User: What is the target?

Reply: It is an acyl carrier protein from Flavobacteriaceae. The site is a largely helical surface with a hydrophobic patch and several polar and acidic residues.

User: Here is the target: MIAKIANYIKQEIANEPLDNLGEQEDLLGSGIIDSMGMIRLISYLEQEFQVTIPAEDMVVENFMTLAHILEFLSKKKGEQ

And the starting minibinder: NSEPEVRQRVRALRDYARGQGLPDDPPVERALDALERAIDEGASDDDLIDAASDLADALDEAAANEPDERKRSRFLFALLLVLMIIMTLENA

Predicted structure:
């Protein structure tokens, strides 16, 4: 799961080529991706992992880092 | 019909701003107030896009001036929400 997401960010979203992407790096705050890139990432998460991300789940704590995204997806899939 | 979706997204943005502790920034707060007022008053889609664009500009500027990475992330996530509002209005 985390490897798929990290590879998608590196290959399809990041503004510059990335060698490594740490689990605790702030994706937006560090400049790894911009706000439009995060929109694309969230769309990718919905499609790849077959989850629905409604407006009430759109909070920075769910998407700030890879670790936060993994925790969110685990919770969301448990609810389905 | 985009109006119910836009209203829902603006409400979610205000809830995010309060619940996530969006850092104080008077230009951001003024622009968010203006967008909320425009929604409540039934403004046209073009006027809503203008208000949302002003908010996006305020958020982008707030993020650019913020040295703390975590606070910057909070401004940029709010910007994400505003961009989604604009996209919804443009696709209406």
């Amino acid at each position: 799961m985390i490897a798929k997401i990290a590879n998608y960010i590196k290959q399809e979203i990041a503004n510059e080529p990335l060698d490594n992407l740490g689990e605790q790096e702030d994706l937006l705050g560090s400049g790894i991706i911009d706000s439009m890139g995060m929109i694309r990432l969230i769309s990718y998460l919905e499609q790849e992992f077959q989850v629905t991300i409604p407006a009430e789940d759109m909070v920075v704590e769910n998407f700030m880092t890879l670790a936060h995204i993994l925790e969110f997806l685990s919770k969301k899939k448990g609810e389905q | 019909n985009s109006e119910p979706e836009v209203r829902q997204r603006v409400r979610a943005l205000r809830d995010y701003a309060r619940g996530q502790g969006l850092p104080d920034d008077p230009p951001v707060e003024r622009a968010l107030d203006a967008l909320e007022r425009a929604i409540d008053e039934g403004a046209s889609d073009d006027d809503l896009i203008d208000a949302a664009s002003d908010l996006a500009d305020a958020l982008d500027e707030a993020a650019a001036n913020e040295p703390d990475e975590r606070k910057r992330s909070r401004f940029l996530f709010a910007l994400l929400l505003v961009l989604m509002i604009i996209m919804t209005l443009e696709n209406a």

Reply: All structures and binding outcomes here are computed estimates, not measurements. Each mutant changes the baseline, the best binder so far.

User: Ala12 grazes target Ala55, Glu69 meets target Asp26, Gly29 and Ser30, and Leu80 rests on target Met38 and Ile39. Say whether Ala12→Glu/Glu69→Arg/Leu80→Ala raises binding.

Reply: It doesn't; predicted binding is flat. Glu12 meets target Ala55, Arg69 loses target Ser30, and Ala80 trades target Ile39 for Ser35. Opposing effects could be cancelling.

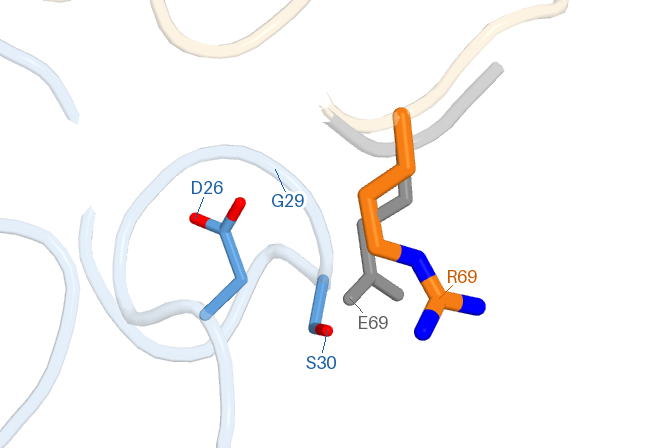
Glu69→Arg by target Asp26, Gly29 and Ser30, with the old side chain gray, the new orange and target residues blue. The close-ups each come from a single predicted structure, whose polar contacts are dashed; some don't hold up in repeat predictions, and the text doesn't count them.

User: Arg74, in helix 4, brushes target Val60. After Ala12→Ile/Glu69→Asp/Arg74→Ile, does the binder bind more or less avidly?

Reply: Less avidly, by prediction. Ile12 meets target Ala55, but Asp69 keeps only target Gly29, Ile74 loses contact, and binder Leu81 leaves target Met58. The thinner interface may explain it.

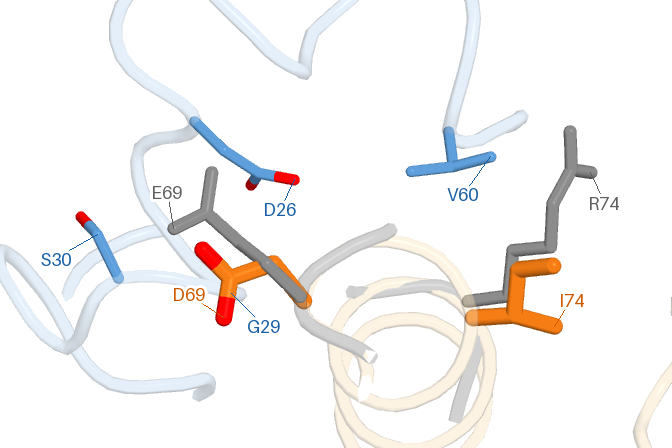
Glu69→Asp/Arg74→Ile with target Asp26, Gly29, Ser30 and Val60.

User: Glu69 sits near a like charge, target Asp26. Rate Glu69→Gln: helps, hurts, or neutral?

Reply: Neutral, as modelled. Glutamine keeps the same contacts without the charge, suggesting the repulsion costs little.

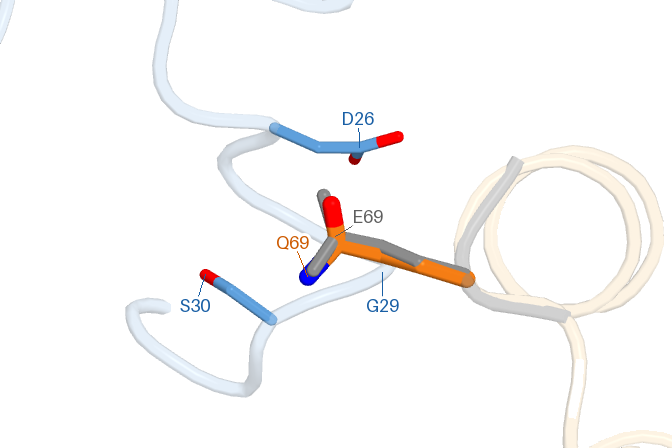
Glu69→Gln with target Asp26, Gly29 and Ser30.

User: Gln20, in helix 1, lies against target Val59. Would Gln20→Lys/Glu69→Arg/Leu80→Arg hurt the binder's grip?

Reply: Yes, predicted binding weakens greatly, and no reliable complex emerges. Burying Arg80's charge by target Met38 and Ile39 is a plausible cause, though that change isn't isolated.

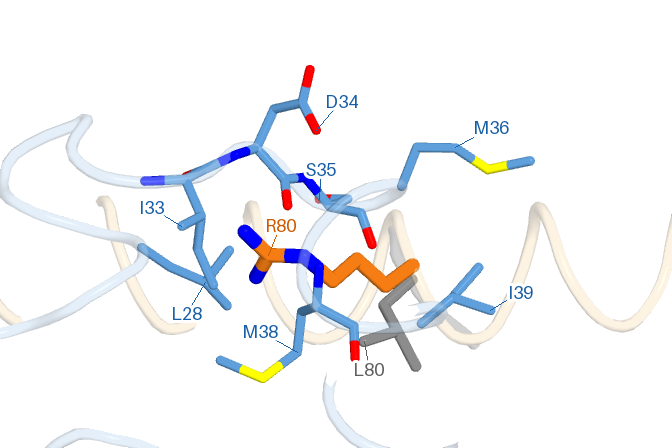
Leu80→Arg laid onto the baseline pose, near target Ser35, Met38 and Ile39.

User: Leu76, in helix 4, touches target Leu28 and has a backbone hydrogen bond to target Ser35. Say whether Leu76→Ile raises binding.

Reply: It doesn't; it lowers predicted binding. Both interactions survive, so lost contacts don't explain it. Isoleucine branches near the backbone and may suit this helix less well.

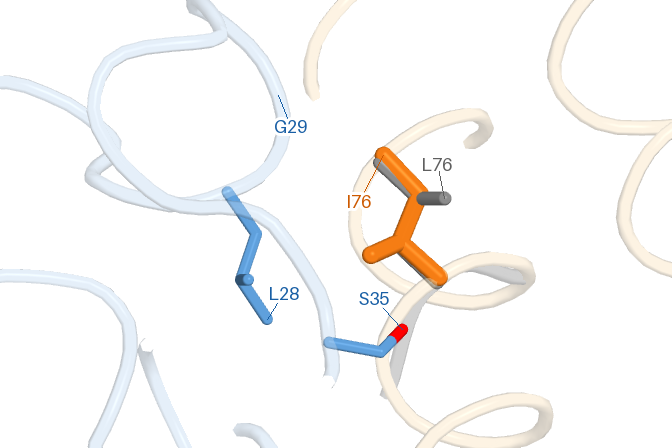
Leu76→Ile with target Leu28, Gly29 and Ser35.

User: Gln8, in helix 1, just reaches target Ala55. After Gln8→His, is binding more or less avid?

Reply: Apparently neither; computed binding looks unchanged. His8 stays peripheral, and a new hydrogen bond from binder Gln20 to target Glu61 brings no evident benefit.

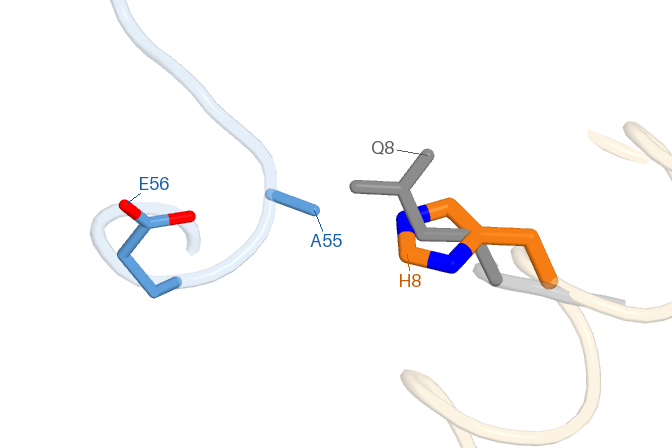
Gln8→His with target Ala55 and Glu56.

User: Phe77, in helix 4, nestles among target Leu28, Met58, Val59, Val60 and Phe63. How does Phe77→Ile rate?

Reply: It hurts predicted binding badly, leaving the binder's placement uncertain. Isoleucine is hydrophobic too, but probably cannot fill the pocket as the broad ring does.

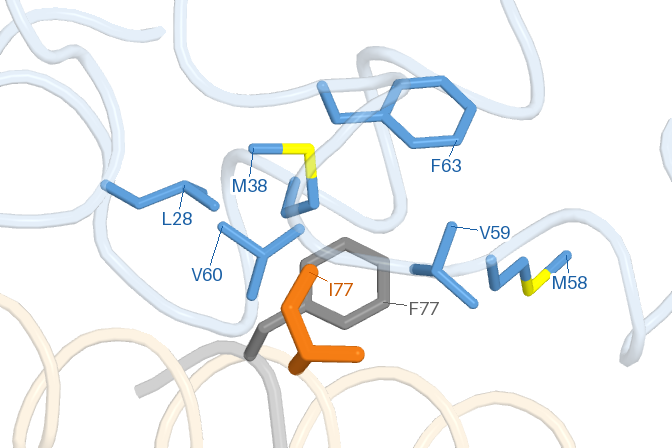
Phe77→Ile with target Leu28, Met58, Val59, Val60 and Phe63.

User: Further along helix 4, Leu79 touches target Ser35, and Met84 target Ile39 and Met58. Would Gln8→Asn/Leu79→Ser/Met84→Phe hurt the grip?

Reply: Yes, it is expected to weaken binding. Phe84 keeps methionine's partners, but Ser79 hardly reaches target Ser35 and Asn8 makes no lasting contact. Losing leucine's bulk may contribute.

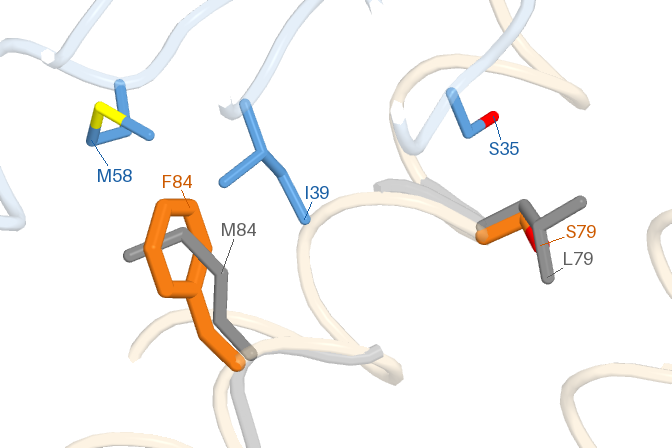
Leu79→Ser/Met84→Phe with target Ser35, Ile39 and Met58.

User: Back to Leu76, against target Leu28. Say whether Leu76→Glu raises binding.

Reply: It doesn't; modelled binding falls sharply, with no dependable arrangement. Glutamate would probably have to shed water against a hydrophobic surface that cannot compensate its charge.

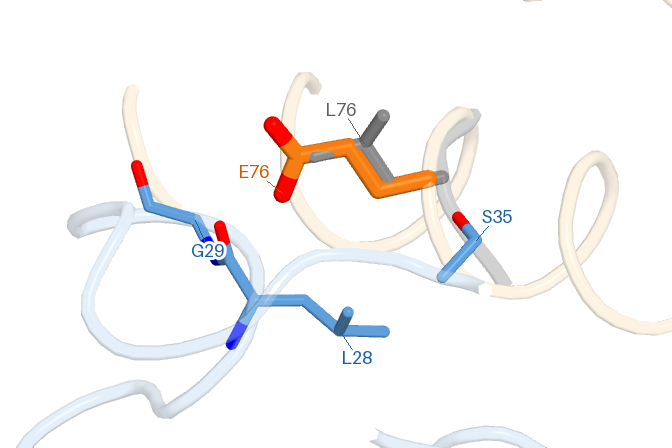
Leu76→Glu laid onto the baseline pose, near target Leu28, Gly29 and Ser35.

User: Tyr16, in helix 1, covers target Val59 and Val60. Arg70 forms a salt bridge with target Asp26 and touches target Met64. After Tyr16→Phe/Arg70→Gly/Leu76→Gly, is binding more or less avid?

Reply: Far less avid in the prediction, which cannot place the binder reliably. The glycines remove contacting side chains and may loosen helix 4, but no single change can be blamed.

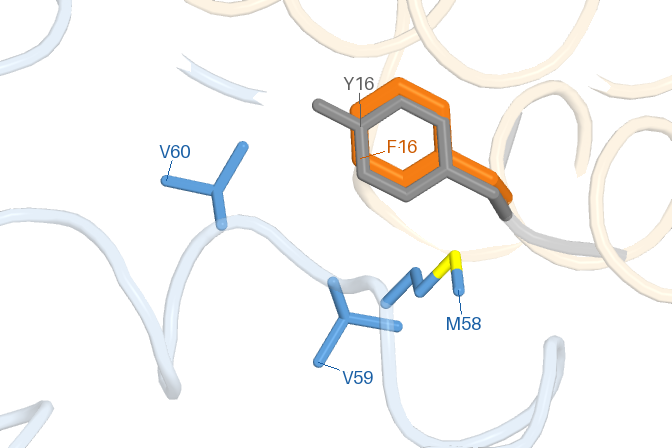
Tyr16→Phe with target Met58, Val59 and Val60.

User: Leu80, in helix 4, leans on target Met38 and Ile39. Rate Leu80→Ala alone.

Reply: It helps predicted binding and becomes the baseline. Ala80 sits against target Ser35 and Met38, and binder Phe77 now reaches that methionine too. A small side chain seems to let the helix settle closer. Its earlier companions, Ala12→Glu/Glu69→Arg, apparently masked the benefit.

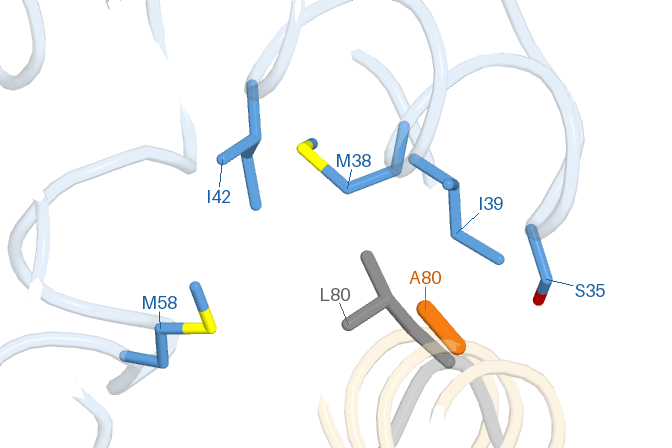
Leu80→Ala with target Ser35, Met38, Ile39, Ile42 and Met58.

User: In this baseline, Arg70 only skims target Asp26 and Met64. Would Arg70→Glu hurt the grip?

Reply: No, binding is predicted to hold steady. Glu70 skims the same pair, and with the salt bridge already gone, the charge probably matters little.

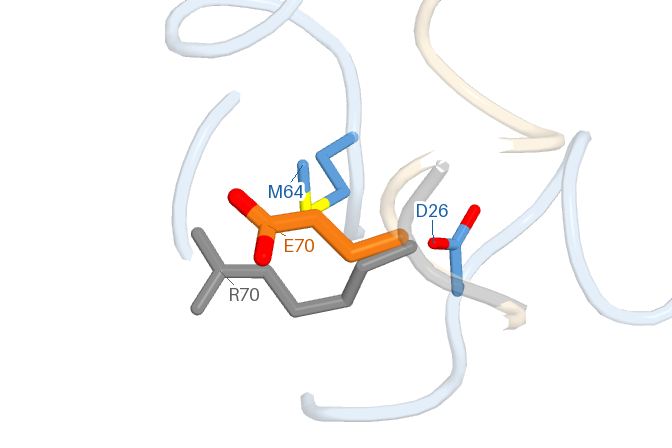
Arg70→Glu with target Asp26 and Met64.

User: Glu69 still meets target Asp26, Gly29 and Ser30. Say whether Glu69→Gln raises binding now.

Reply: It doesn't; computed binding is flat again. The contacts persist, so either side chain seems to fit.

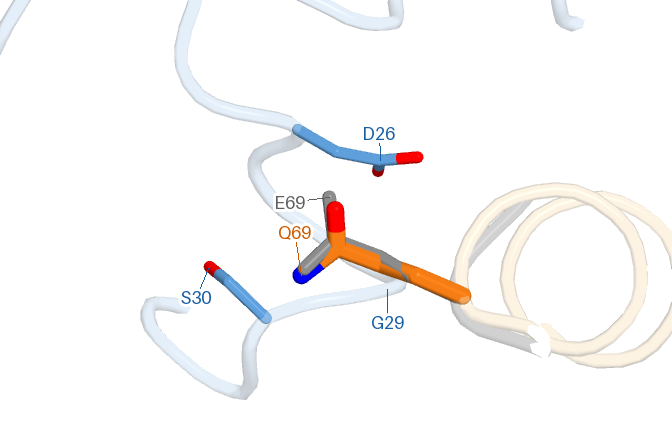
Glu69→Gln beside target Asp26, Gly29 and Ser30.

User: Phe77's pocket now includes target Met38. After Phe77→Tyr, is binding more or less avid?

Reply: Much less avid, as modelled, with no trustworthy pose. Tyrosine adds only a hydroxyl, which may find neither room nor a hydrogen-bond partner. Together with the isoleucine mutant, this suggests a pocket selective for both shape and hydrophobicity.

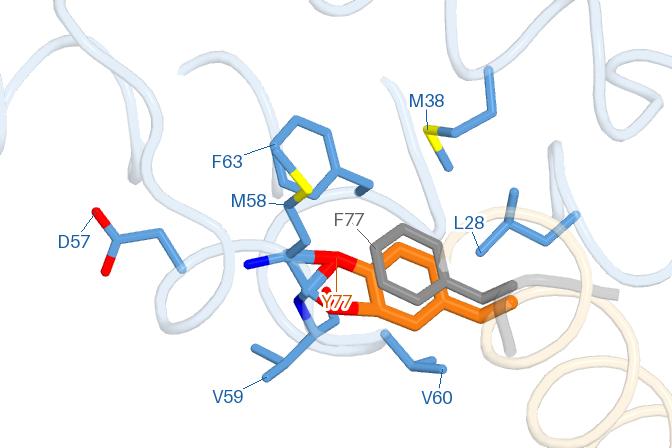
Phe77→Tyr with target Leu28, Met38, Met58, Val60 and Phe63.

User: Gln8 grazes target Ala55, while Gln20 and the binder's own Ile39, in helix 2, have no stable target contact here. Rate Gln8→Arg/Gln20→Arg/Ile39→Leu.

Reply: Neutral, by prediction. Arg8 still only grazes target Ala55 and the others stay clear, so the interface probably changes little.

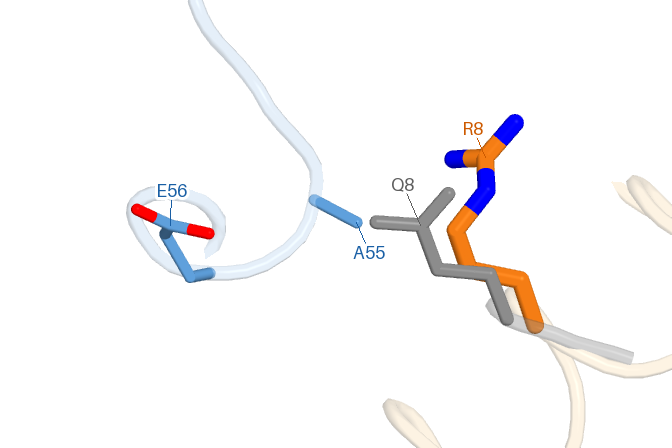
Gln8→Arg with target Ala55 and Glu56.

User: Arg72, in helix 4, hydrogen-bonds to the backbone of target Gly29. Would Arg72→Trp hurt the grip?

Reply: Yes, predicted binding weakens severely, and the pose is uncertain. A bulky, rigid ring likely cannot reproduce the bond made by arginine's long, flexible side chain.

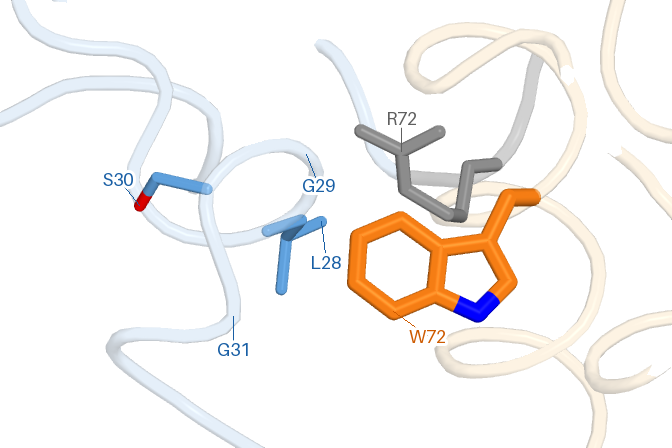
Arg72→Trp with target Leu28, Gly29, Ser30 and Gly31.

User: Pro4 and Gly19, in helix 1, lack steady target contacts, and Glu69 remains beside target Asp26. Say whether Pro4→Arg/Gly19→Ala/Glu69→Gln raises binding.

Reply: It does in the prediction, and all three changes join the baseline. Arg4 and Ala19 stay off the target, Gln69 keeps its contacts, and binder Gln20 gains a hydrogen bond to target Glu61. Replacing proline and glycine may steady helix 1. That remains an inference, as neither is tested alone, though Glu69→Gln by itself is neutral.

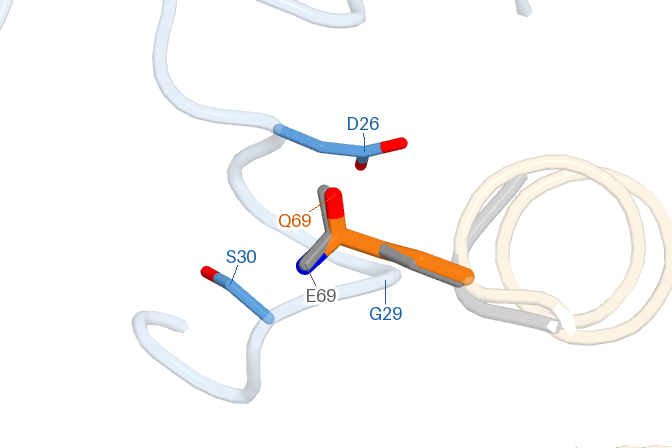
Glu69→Gln near target Asp26, Gly29 and Ser30.

User: Gln20 now bonds to target Glu61. After Gln20→Arg, is binding more or less avid?

Reply: Less avid, as computed. Arg20 hardly reaches target Glu61, although binder Arg74 gains a salt bridge there and touches target Val60. Losing glutamine's hydrogen bond may outweigh those gains, which would fit Arg20 being tolerated earlier, when there was no bond to lose.

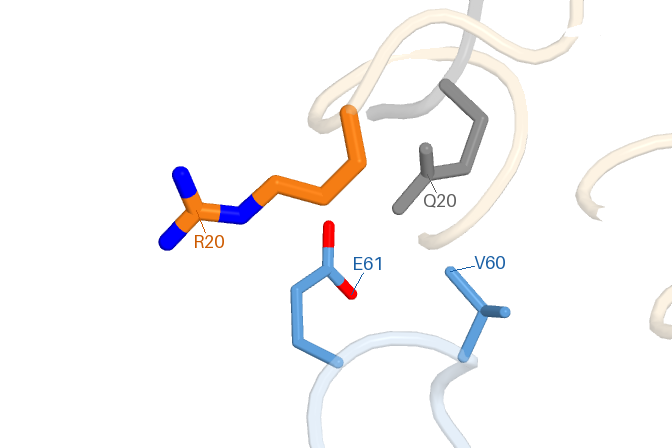
Gln20→Arg with target Val60 and Glu61.

User: Gln8 now has no lasting target contact. Rate Gln8→Arg.

Reply: Neutral for predicted binding. Arg8 makes none either, presumably lying too far out to matter.

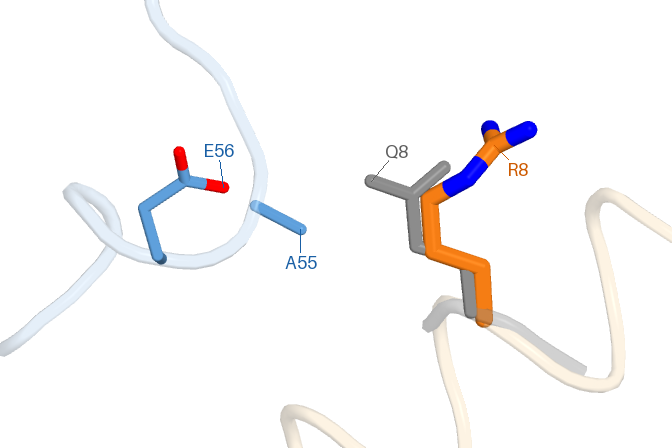
Gln8→Arg beside target Ala55 and Glu56.

User: Which design comes out best?

Reply: The one carrying Pro4→Arg/Gly19→Ala/Glu69→Gln/Leu80→Ala, which is predicted to bind far better than the start, with a confidently modelled interface.

Its sequence is: NSEREVRQRVRALRDYARAQGLPDDPPVERALDALERAIDEGASDDDLIDAASDLADALDEAAANEPDQRKRSRFLFALALVLMIIMTLENA

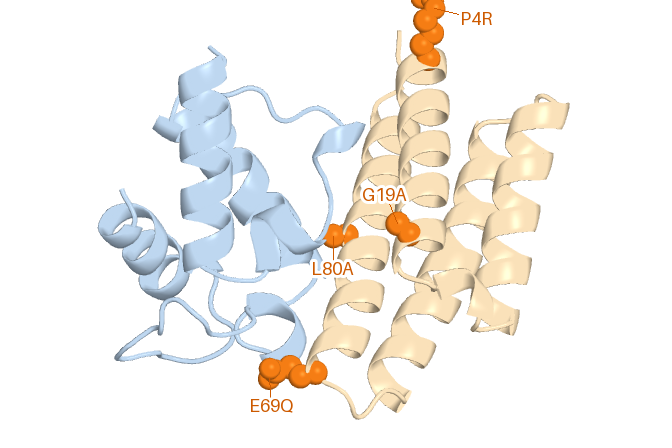
The final complex, with the target pale blue, the binder pale orange and side chains that differ from the start as orange spheres.

User: What does this target want from a binder?

Reply: The predictions favor a closely fitted hydrophobic face on helix 4. Phe77 fills the pocket formed by target Leu28, Met38, Ile42, Met58, Val59, Val60 and Phe63. Beside it, position 76 favors leucine and position 80 a small alanine. Binder Leu79, Leu81, Leu83, Met84 and Met87 extend that face, and Tyr16 covers target Val59 and Val60, though none of these is tested alone.

Around that core, the favored design has hydrogen bonds from Arg72 to target Gly29, Ser73 to target Asp26, and Gln20 to target Glu61. Helix-friendly residues at binder positions 4 and 19 may help indirectly, while positions 8 and 70 look tolerant.

The predictions argue against isoleucine or tyrosine at binder position 77, isoleucine or glutamate at 76, tryptophan at 72, and arginine at 20 once glutamine's bond has formed. Less certainly, they also disfavor a large charged residue at 80 and glycines within helix 4.